# Designing a minibinder against a bacterial PNKP phosphatase domain

A phenylalanine on a surface helix offers a binder a broad, nonpolar ring amid charged neighbours. It belongs to our target, a bacterial polynucleotide kinase (PNKP) phosphatase domain-containing protein.

Target sequence: MKLMPDKTVIVDLDGTLALNKHRSHYIDKSSGRKPDWISYFEACDADLPNQSVIETVNALKKQGYRVHIFSARGDIVRAKTVEWLSLHGVEYDALTMREMDTYTADEILKRFWLLDLYPNYKKDILCVFDDRDKVVKMWRELGLTCFQVAEGNF

Starting binder: KLTAEEVFALFKKRMREEVKKEVGGATDEQIDEKLNHLLDLDMMADAYDGDIETEEELFDEDFYDYDDDGGVNFADLFKMVKKSVIRKLRQ

Predicted starting complex, target first:
């Protein structure tokens, strides 16, 4: 049996690897205020790590799976995100983030990335870790196994 | 109102026109092949709410309501798909 399977694990960042509750007030619709997406993204350096998910993903990488992070976070904070991943010991092979001035819904964006980057995804993707209900539904409709790591009704 | 088939036809037509400006010599068949790998009629039909009346609306970023949790902004999607089609044709 080979020690290094050819498959990739896709991992979400916000609400999956990183705990973003402390910045949710910037985009809270119940406040009546217009969402402040820039402040929301910029506060990411203070996120607490989700140790259970990080340790699980790191264990999969140690077994030889490739780890690809798919984050709908705006890439204006890419440097902060890379630093955060390093600080909290997240081991990964690739990081894909939302291009600035792109407003496409998370599930459409991630579906596009999957099809663009993994044309043979049924063969190449082992599983996905994500938290948001709409995105989890999208992964499962494509026939992928998705581990929903937290409450995702948002 | 436009049907999903009409929306997809307009999407393909605009893709051919704009990609040819960037990739000289690209044929409709080559462009369609790359596009259909990323977005086909079934995917368009699943994403489309049935609310678009004109080509101008389809490709107008300001037409789409950012507060609509169920809506797909096809103008943004077009830009992303176009970049990918151009890249794949240049490979």
């Amino acid at each position: 049996m080979k020690l290094m399977p050819d498959k990739t694990v896709i991992v979400d960042l916000d609400g999956t690897l990183a705990l973003n509750k402390h910045r949710s007030h910037y985009i809270d619709k119940s406040s009546g205020r217009k969402p402040d997406w820039i402040s929301y993204f910029e506060a990411c350096d203070a996120d607490l790590p989700n140790q259970s998910v990080i340790e699980t993903v790191n264990a999969l990488k140690k077994q030889g799976y490739r780890v690809h992070i798919f984050s709908a976070r705006g890439d204006i904070v890419r440097a902060k995100t890379v630093e955060w991943l390093s600080l909290h010991g997240v081991e990964y092979d690739a990081l894909t983030m939302r291009e600035m001035d792109t407003y496409t819904a998370d599930e459409i964006l991630k579906r596009f990335w999957l099809l663009d980057l993994y044309p043979n995804y049924k063969k190449d993707i082992l599983c996905v870790f994500d938290d948001r209900d709409k995105v989890v539904k999208m992964w499962r409709e494509l026939g992928l196994t998705c581990f929903q790591v937290a409450e995702g009704n948002f | 109102k436009l049907t999903a088939e009409e929306v997809f036809a307009l999407f393909k037509k605009r893709m051919r026109e704009e990609v040819k400006k960037e990739v000289g010599g690209a044929t409709d068949e080559q462009i369609d092949e790359k596009l259909n790998h990323l977005l086909d009629l079934d995917m368009m039909a699943d994403a489309y709410d049935g609310d678009i009346e004109t080509e101008e609306e389809l490709f107008d970023e300001d037409f789409y309501d950012y507060d609509d949790d169920g809506g797909v902004n096809f103008a943004d999607l077009f830009k992303m798909v176009k970049k990918s089609v151009i890249r794949k044709l240049r490979q």

That phenylalanine, target F112, is covered by binder L38 from helix 2 and M80, V81 and S84 from helix 5. Nearby, binder R87 and K88 form salt bridges with target D116.

All structures and binding changes here are computational predictions, not observations. Each trial mutates the reference, the best binder so far, and is compared with it.

## Trial 1: H37E + R87K

This pair ranks worse, so the start remains the reference. In helix 2, H37 rests against target P119, whereas glutamate only grazes target L115. In helix 5, lysine keeps the charge of R87 but loses its salt bridge to target D116, perhaps through shorter reach. Either mutation could be responsible.

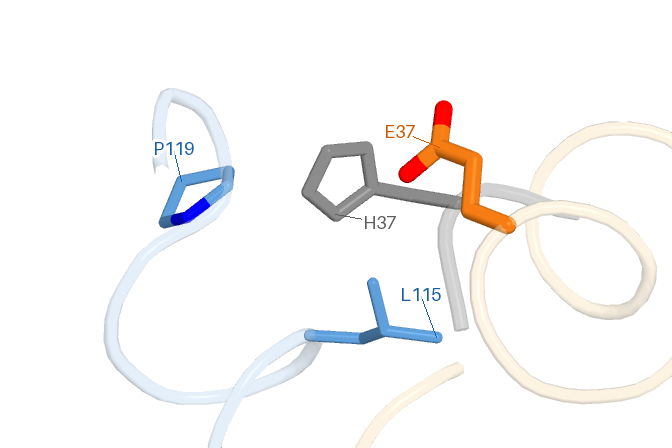
H37E near target L115 and P119, with the old side chain gray, the new one orange and target residues blue. These views use one predicted model apiece and draw its polar contacts as dashes; a bond that most other predictions lack is treated as absent in the text.

## Trial 2: M43Y + K79R

Predicted affinity increases greatly, and both mutations enter the reference. In helix 3, tyrosine keeps methionine's contact with target R111 but gives up target L115. In helix 5, K79 has no stable partner, while arginine hydrogen-bonds to the backbone of target D101. A ring against arginine and an added hydrogen bond are both plausible gains, but this trial cannot separate them.

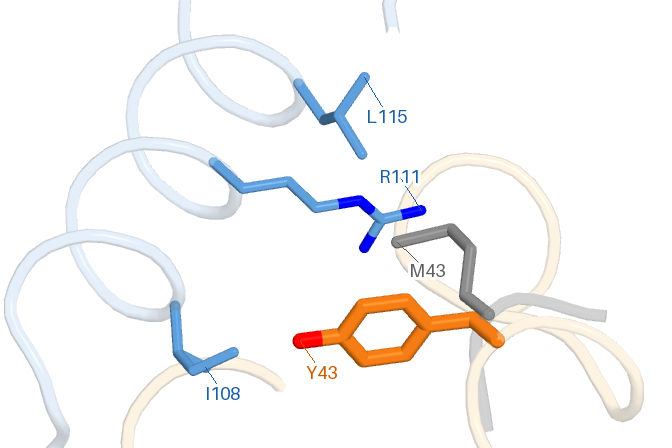
M43Y beside target I108, R111 and L115.

## Trial 3: Y43F

The ranking is about the same, and Y43 stays. Phenylalanine still lies against target R111 and also meets target I108. The tyrosine hydroxyl therefore seems dispensable.

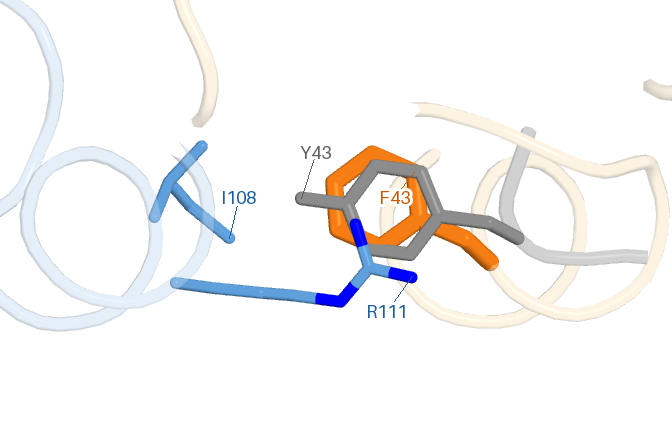
Y43F with target I108 and R111.

## Trial 4: D68Y

This variant ranks better and becomes the reference. The loop aspartate has no lasting contact, but tyrosine nestles among target W37, F41, R98, M100, T102 and Y103. Its backbone hydrogen-bonds to target R98, and it also bonds to the backbone of target M100. Next door, binder D67 gains a salt bridge to target K29 and a hydrogen bond to target W37. Filling this partly aromatic pocket apparently outweighs losses elsewhere, including the bridge from binder K83 to target E99.

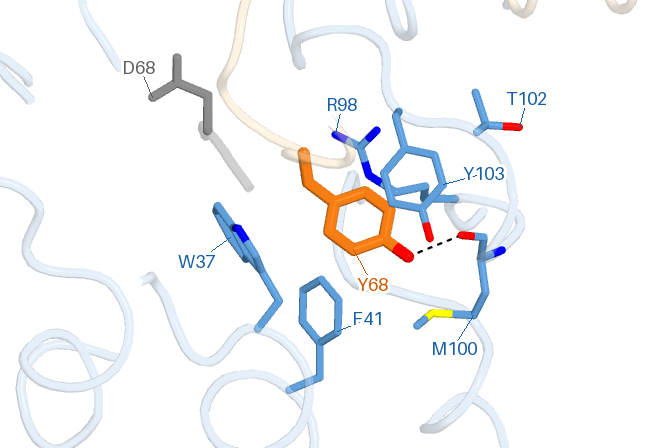
D68Y among target W37, F41, R98, M100, T102 and Y103, with the old binder laid onto the new pose.

## Trial 5: Y66D + Y68E + R90Q

Predicted affinity decreases sharply, and the reference stands. Binder Y66 loses its hold on target Y103, Y68's pocket is vacated, and neither acid finds a partner. Position 90 in helix 5 makes no stable contact before or after, so the loop mutations are the likelier cause.

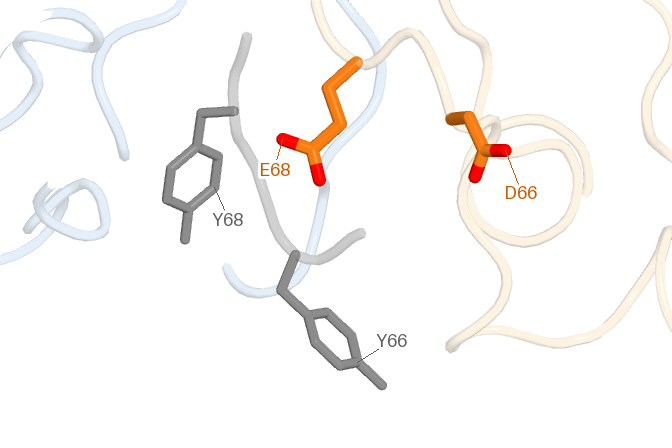
Y68E and Y66D, with the old binder overlaid and no target residue close enough to draw.

## Trial 6: A47K

Predicted affinity is essentially unchanged, so A47 remains. Unlike alanine, lysine reaches from helix 3 to pair with target E107 and touch target I108, while binder N73 loses its packing against target T104. A surface salt bridge may barely repay the cost of displacing water.

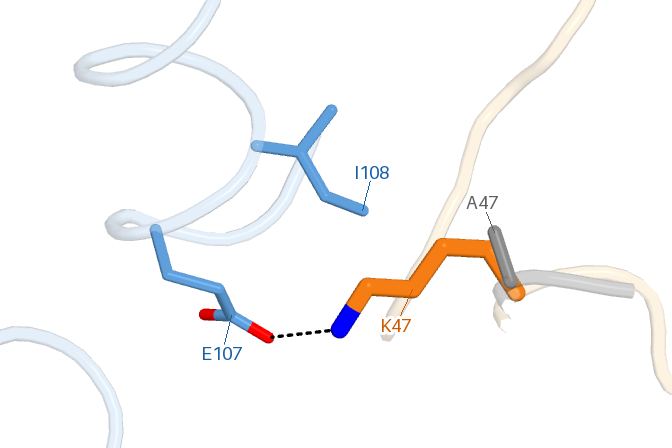
A47K beside target E107 and I108.

## Trial 7: D67V + Y68M

The design ranks far worse and is dropped. Valine cannot reproduce D67's polar bonds and merely brushes target K29. Methionine retains only target W37 from the tyrosine pocket. Hydrophobicity alone seems insufficient for this stretch of loop.

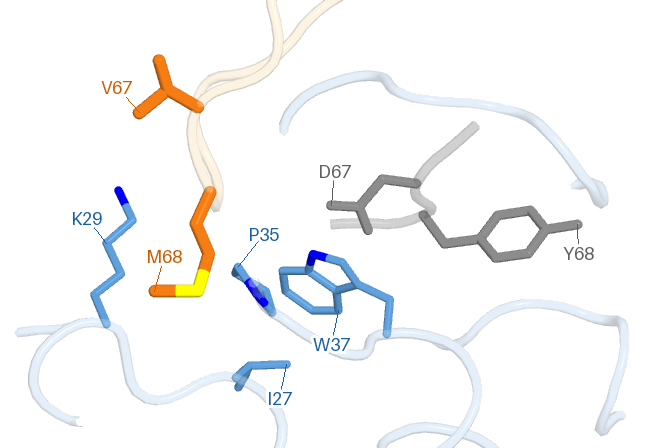
Y68M and D67V near target I27, K29, P35 and W37, with the old binder overlaid.

## Trial 8: D67L

A large decrease in predicted affinity leaves the reference unchanged. Leucine trades aspartate's bonds to target K29 and W37 for contact with target I108, and the pose shifts. Binder Y43, Y66 and Y68 lose contact with target R111, Y103 and W37, respectively. This single mutation suggests that D67 helps position the loop.

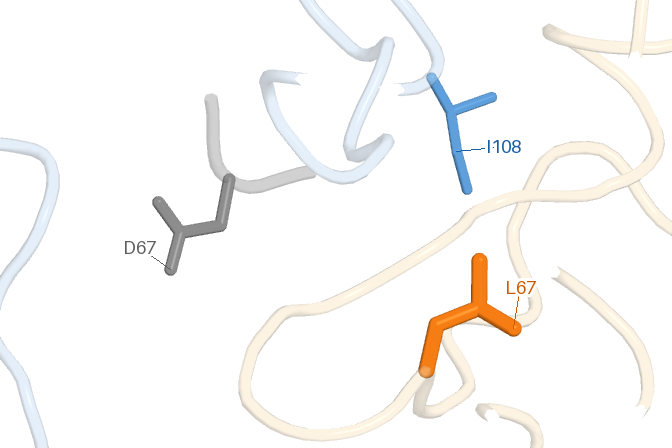
D67L with target I108, the old binder superimposed on the new pose.

## Trial 9: Y43E + Y68E + V72I

These mutations rank far worse and are not kept. E43 places a negative charge near target E141, where repulsion is expected. E68 abandons the pocket, and loop residue I72 only skims target I108, against which valine sits. All three may contribute.

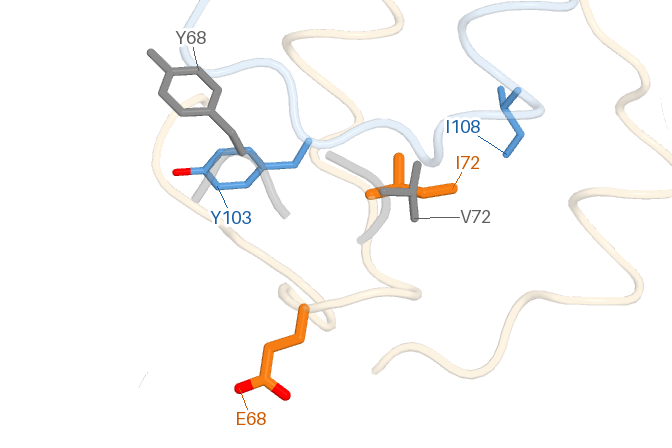
Y68E and V72I with target Y103 and I108, the old binder overlaid.

## Trial 10: A9E + Y66D + Y68E

Predicted affinity decreases steeply, and the reference holds. Position 9 in helix 1 engages the target in neither form. As in trial 5, both tyrosines' contacts vanish, along with the bonds of binder D67. The same result with a different third mutation points to the shared pair.

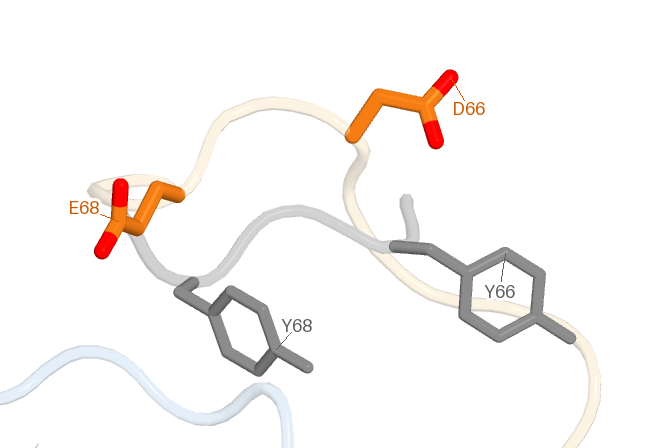
Y68E and Y66D, with the old binder superimposed and no target residue within drawing range.

## Trial 11: L38V

This variant ranks about level with the reference, which keeps L38. The smaller valine retains target F112 and D116 but loses target L115 and a backbone hydrogen bond to target R111. New contacts may compensate: binder D40 pairs with target R111, and binder Y43 meets target M138.

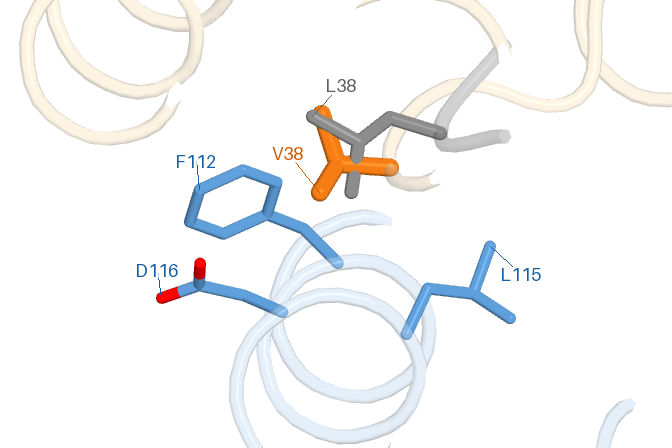
L38V beside target F112, L115 and D116.

## Trial 12: H37F + Y68E + V72F

The combination ranks far worse and is set aside. F37 lies against target L115 and P119, and F72 preserves contact with target I108. E68, however, exchanges the whole pocket for a backbone hydrogen bond to target K29. Every design carrying Y68E fares far worse, which implicates it, although it is not tested alone.

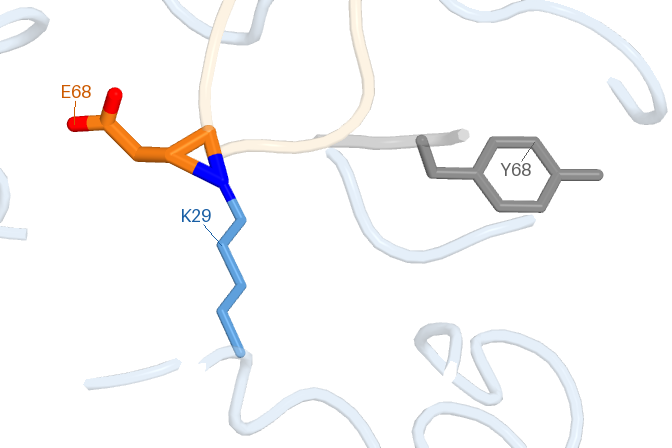
Y68E near target K29, with the old binder overlaid.

## Trial 13: N73I + R79L + S84D

Predicted affinity decreases greatly, and none of these is kept. In the reference, loop residue N73 and helix 5 residues R79 and S84 hydrogen-bond to target T104, D101 and D116, respectively. The variant cannot be placed reliably, so its contacts are unknown. Repulsion between binder D84 and target D116 is one possible cause.

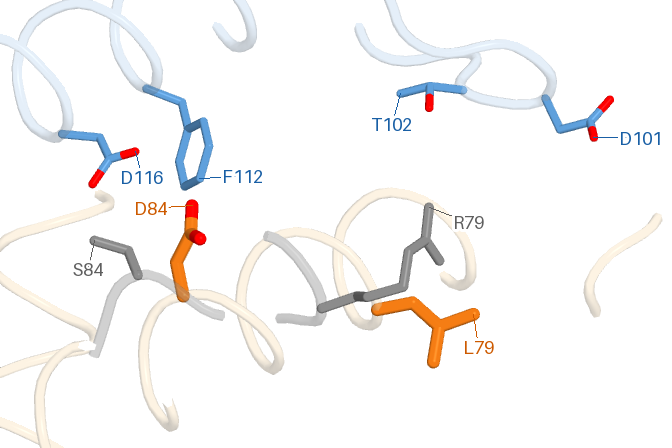
S84D and R79L with target D101, T102, F112 and D116.

## Trial 14: Y43D + D76L + M80D

This design ranks far worse, leaving the reference in place. D43 loses target R111. In helix 5, L76 forfeits aspartate's hydrogen bond to the backbone of target Y103. D80 puts a charge against target F112 and near the like-charged target E99, where methionine offers nonpolar packing. Each change is plausibly costly.

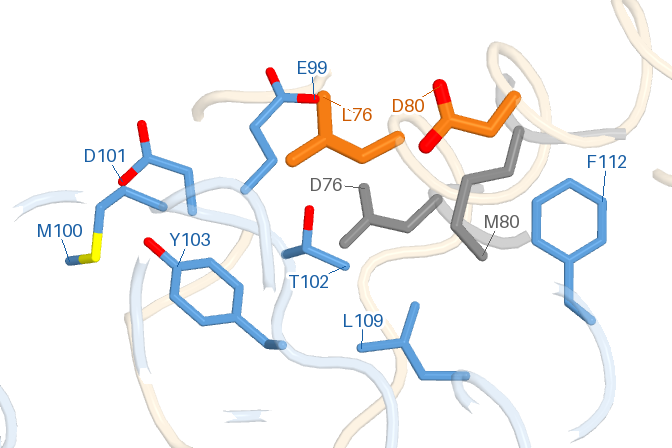
M80D and D76L among target E99, D101, T102, Y103, L109 and F112.

## Trial 15: L35T + H37I + D65G

Predicted affinity increases, and all three mutations join the reference. Position 35 in helix 2 remains without a partner, and loop position 65 still just grazes target Y103. I37 loses histidine's contact with target P119 and its bond to the backbone of target L115. These local contacts do not explain the gain.

The benefit may be indirect, since binder D40, Y43 and D69 gain contacts with target R111, M138 and K29, respectively. Binder D67 loses its salt bridge to target K29, so that bridge appears nonessential.

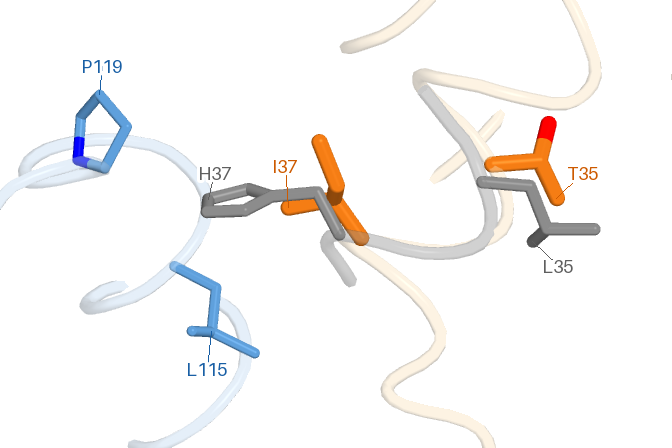
H37I and L35T with target L115 and P119.

## The overall best design

The best design carries L35T + H37I + M43Y + D65G + D68Y + K79R and ranks far better than the start.

Final binder: KLTAEEVFALFKKRMREEVKKEVGGATDEQIDEKTNILLDLDYMADAYDGDIETEEELFDEDFYGYDYDGGVNFADLFRMVKKSVIRKLRQ

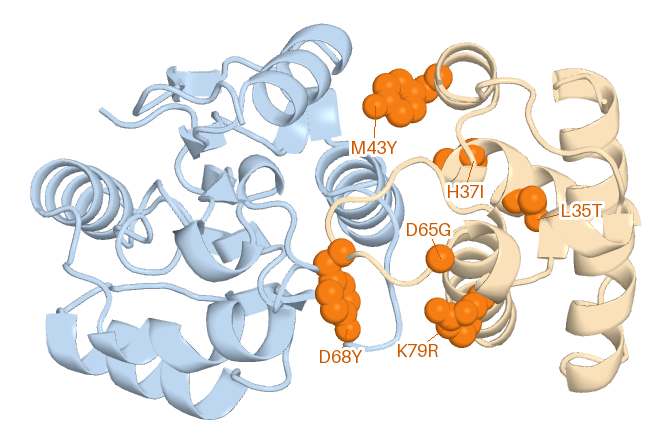
The final complex, with the target pale blue, the binder pale orange and side chains that differ from the start as orange spheres.

## What this target wants

The predictions favor tyrosine at binder position 68, filling the pocket by target W37 and F41, and aspartate at 67, hydrogen-bonding to target W37. Single mutations support both choices. Beside them, binder Y66 covers target Y103, and binder D69 pairs with target K29, R132 and K134.

Evidence for the helices is less direct. The favored designs cover target F112 with nonpolar side chains at binder positions 38, 80 and 81, and set an aromatic ring at 43 against target R111. Binder N73 and D76 supply hydrogen bonds around target T104, and binder S84 supplies one to target D116. The binder's basic R79, K83, R87 and K88 complement target D101, E99 and D116.

The predictions disfavor aliphatic replacements for binder D67. They also disfavor combinations that put acids at binder positions 43, 66, 68, 80 or 84, where the target offers nonpolar packing or negative charges of its own.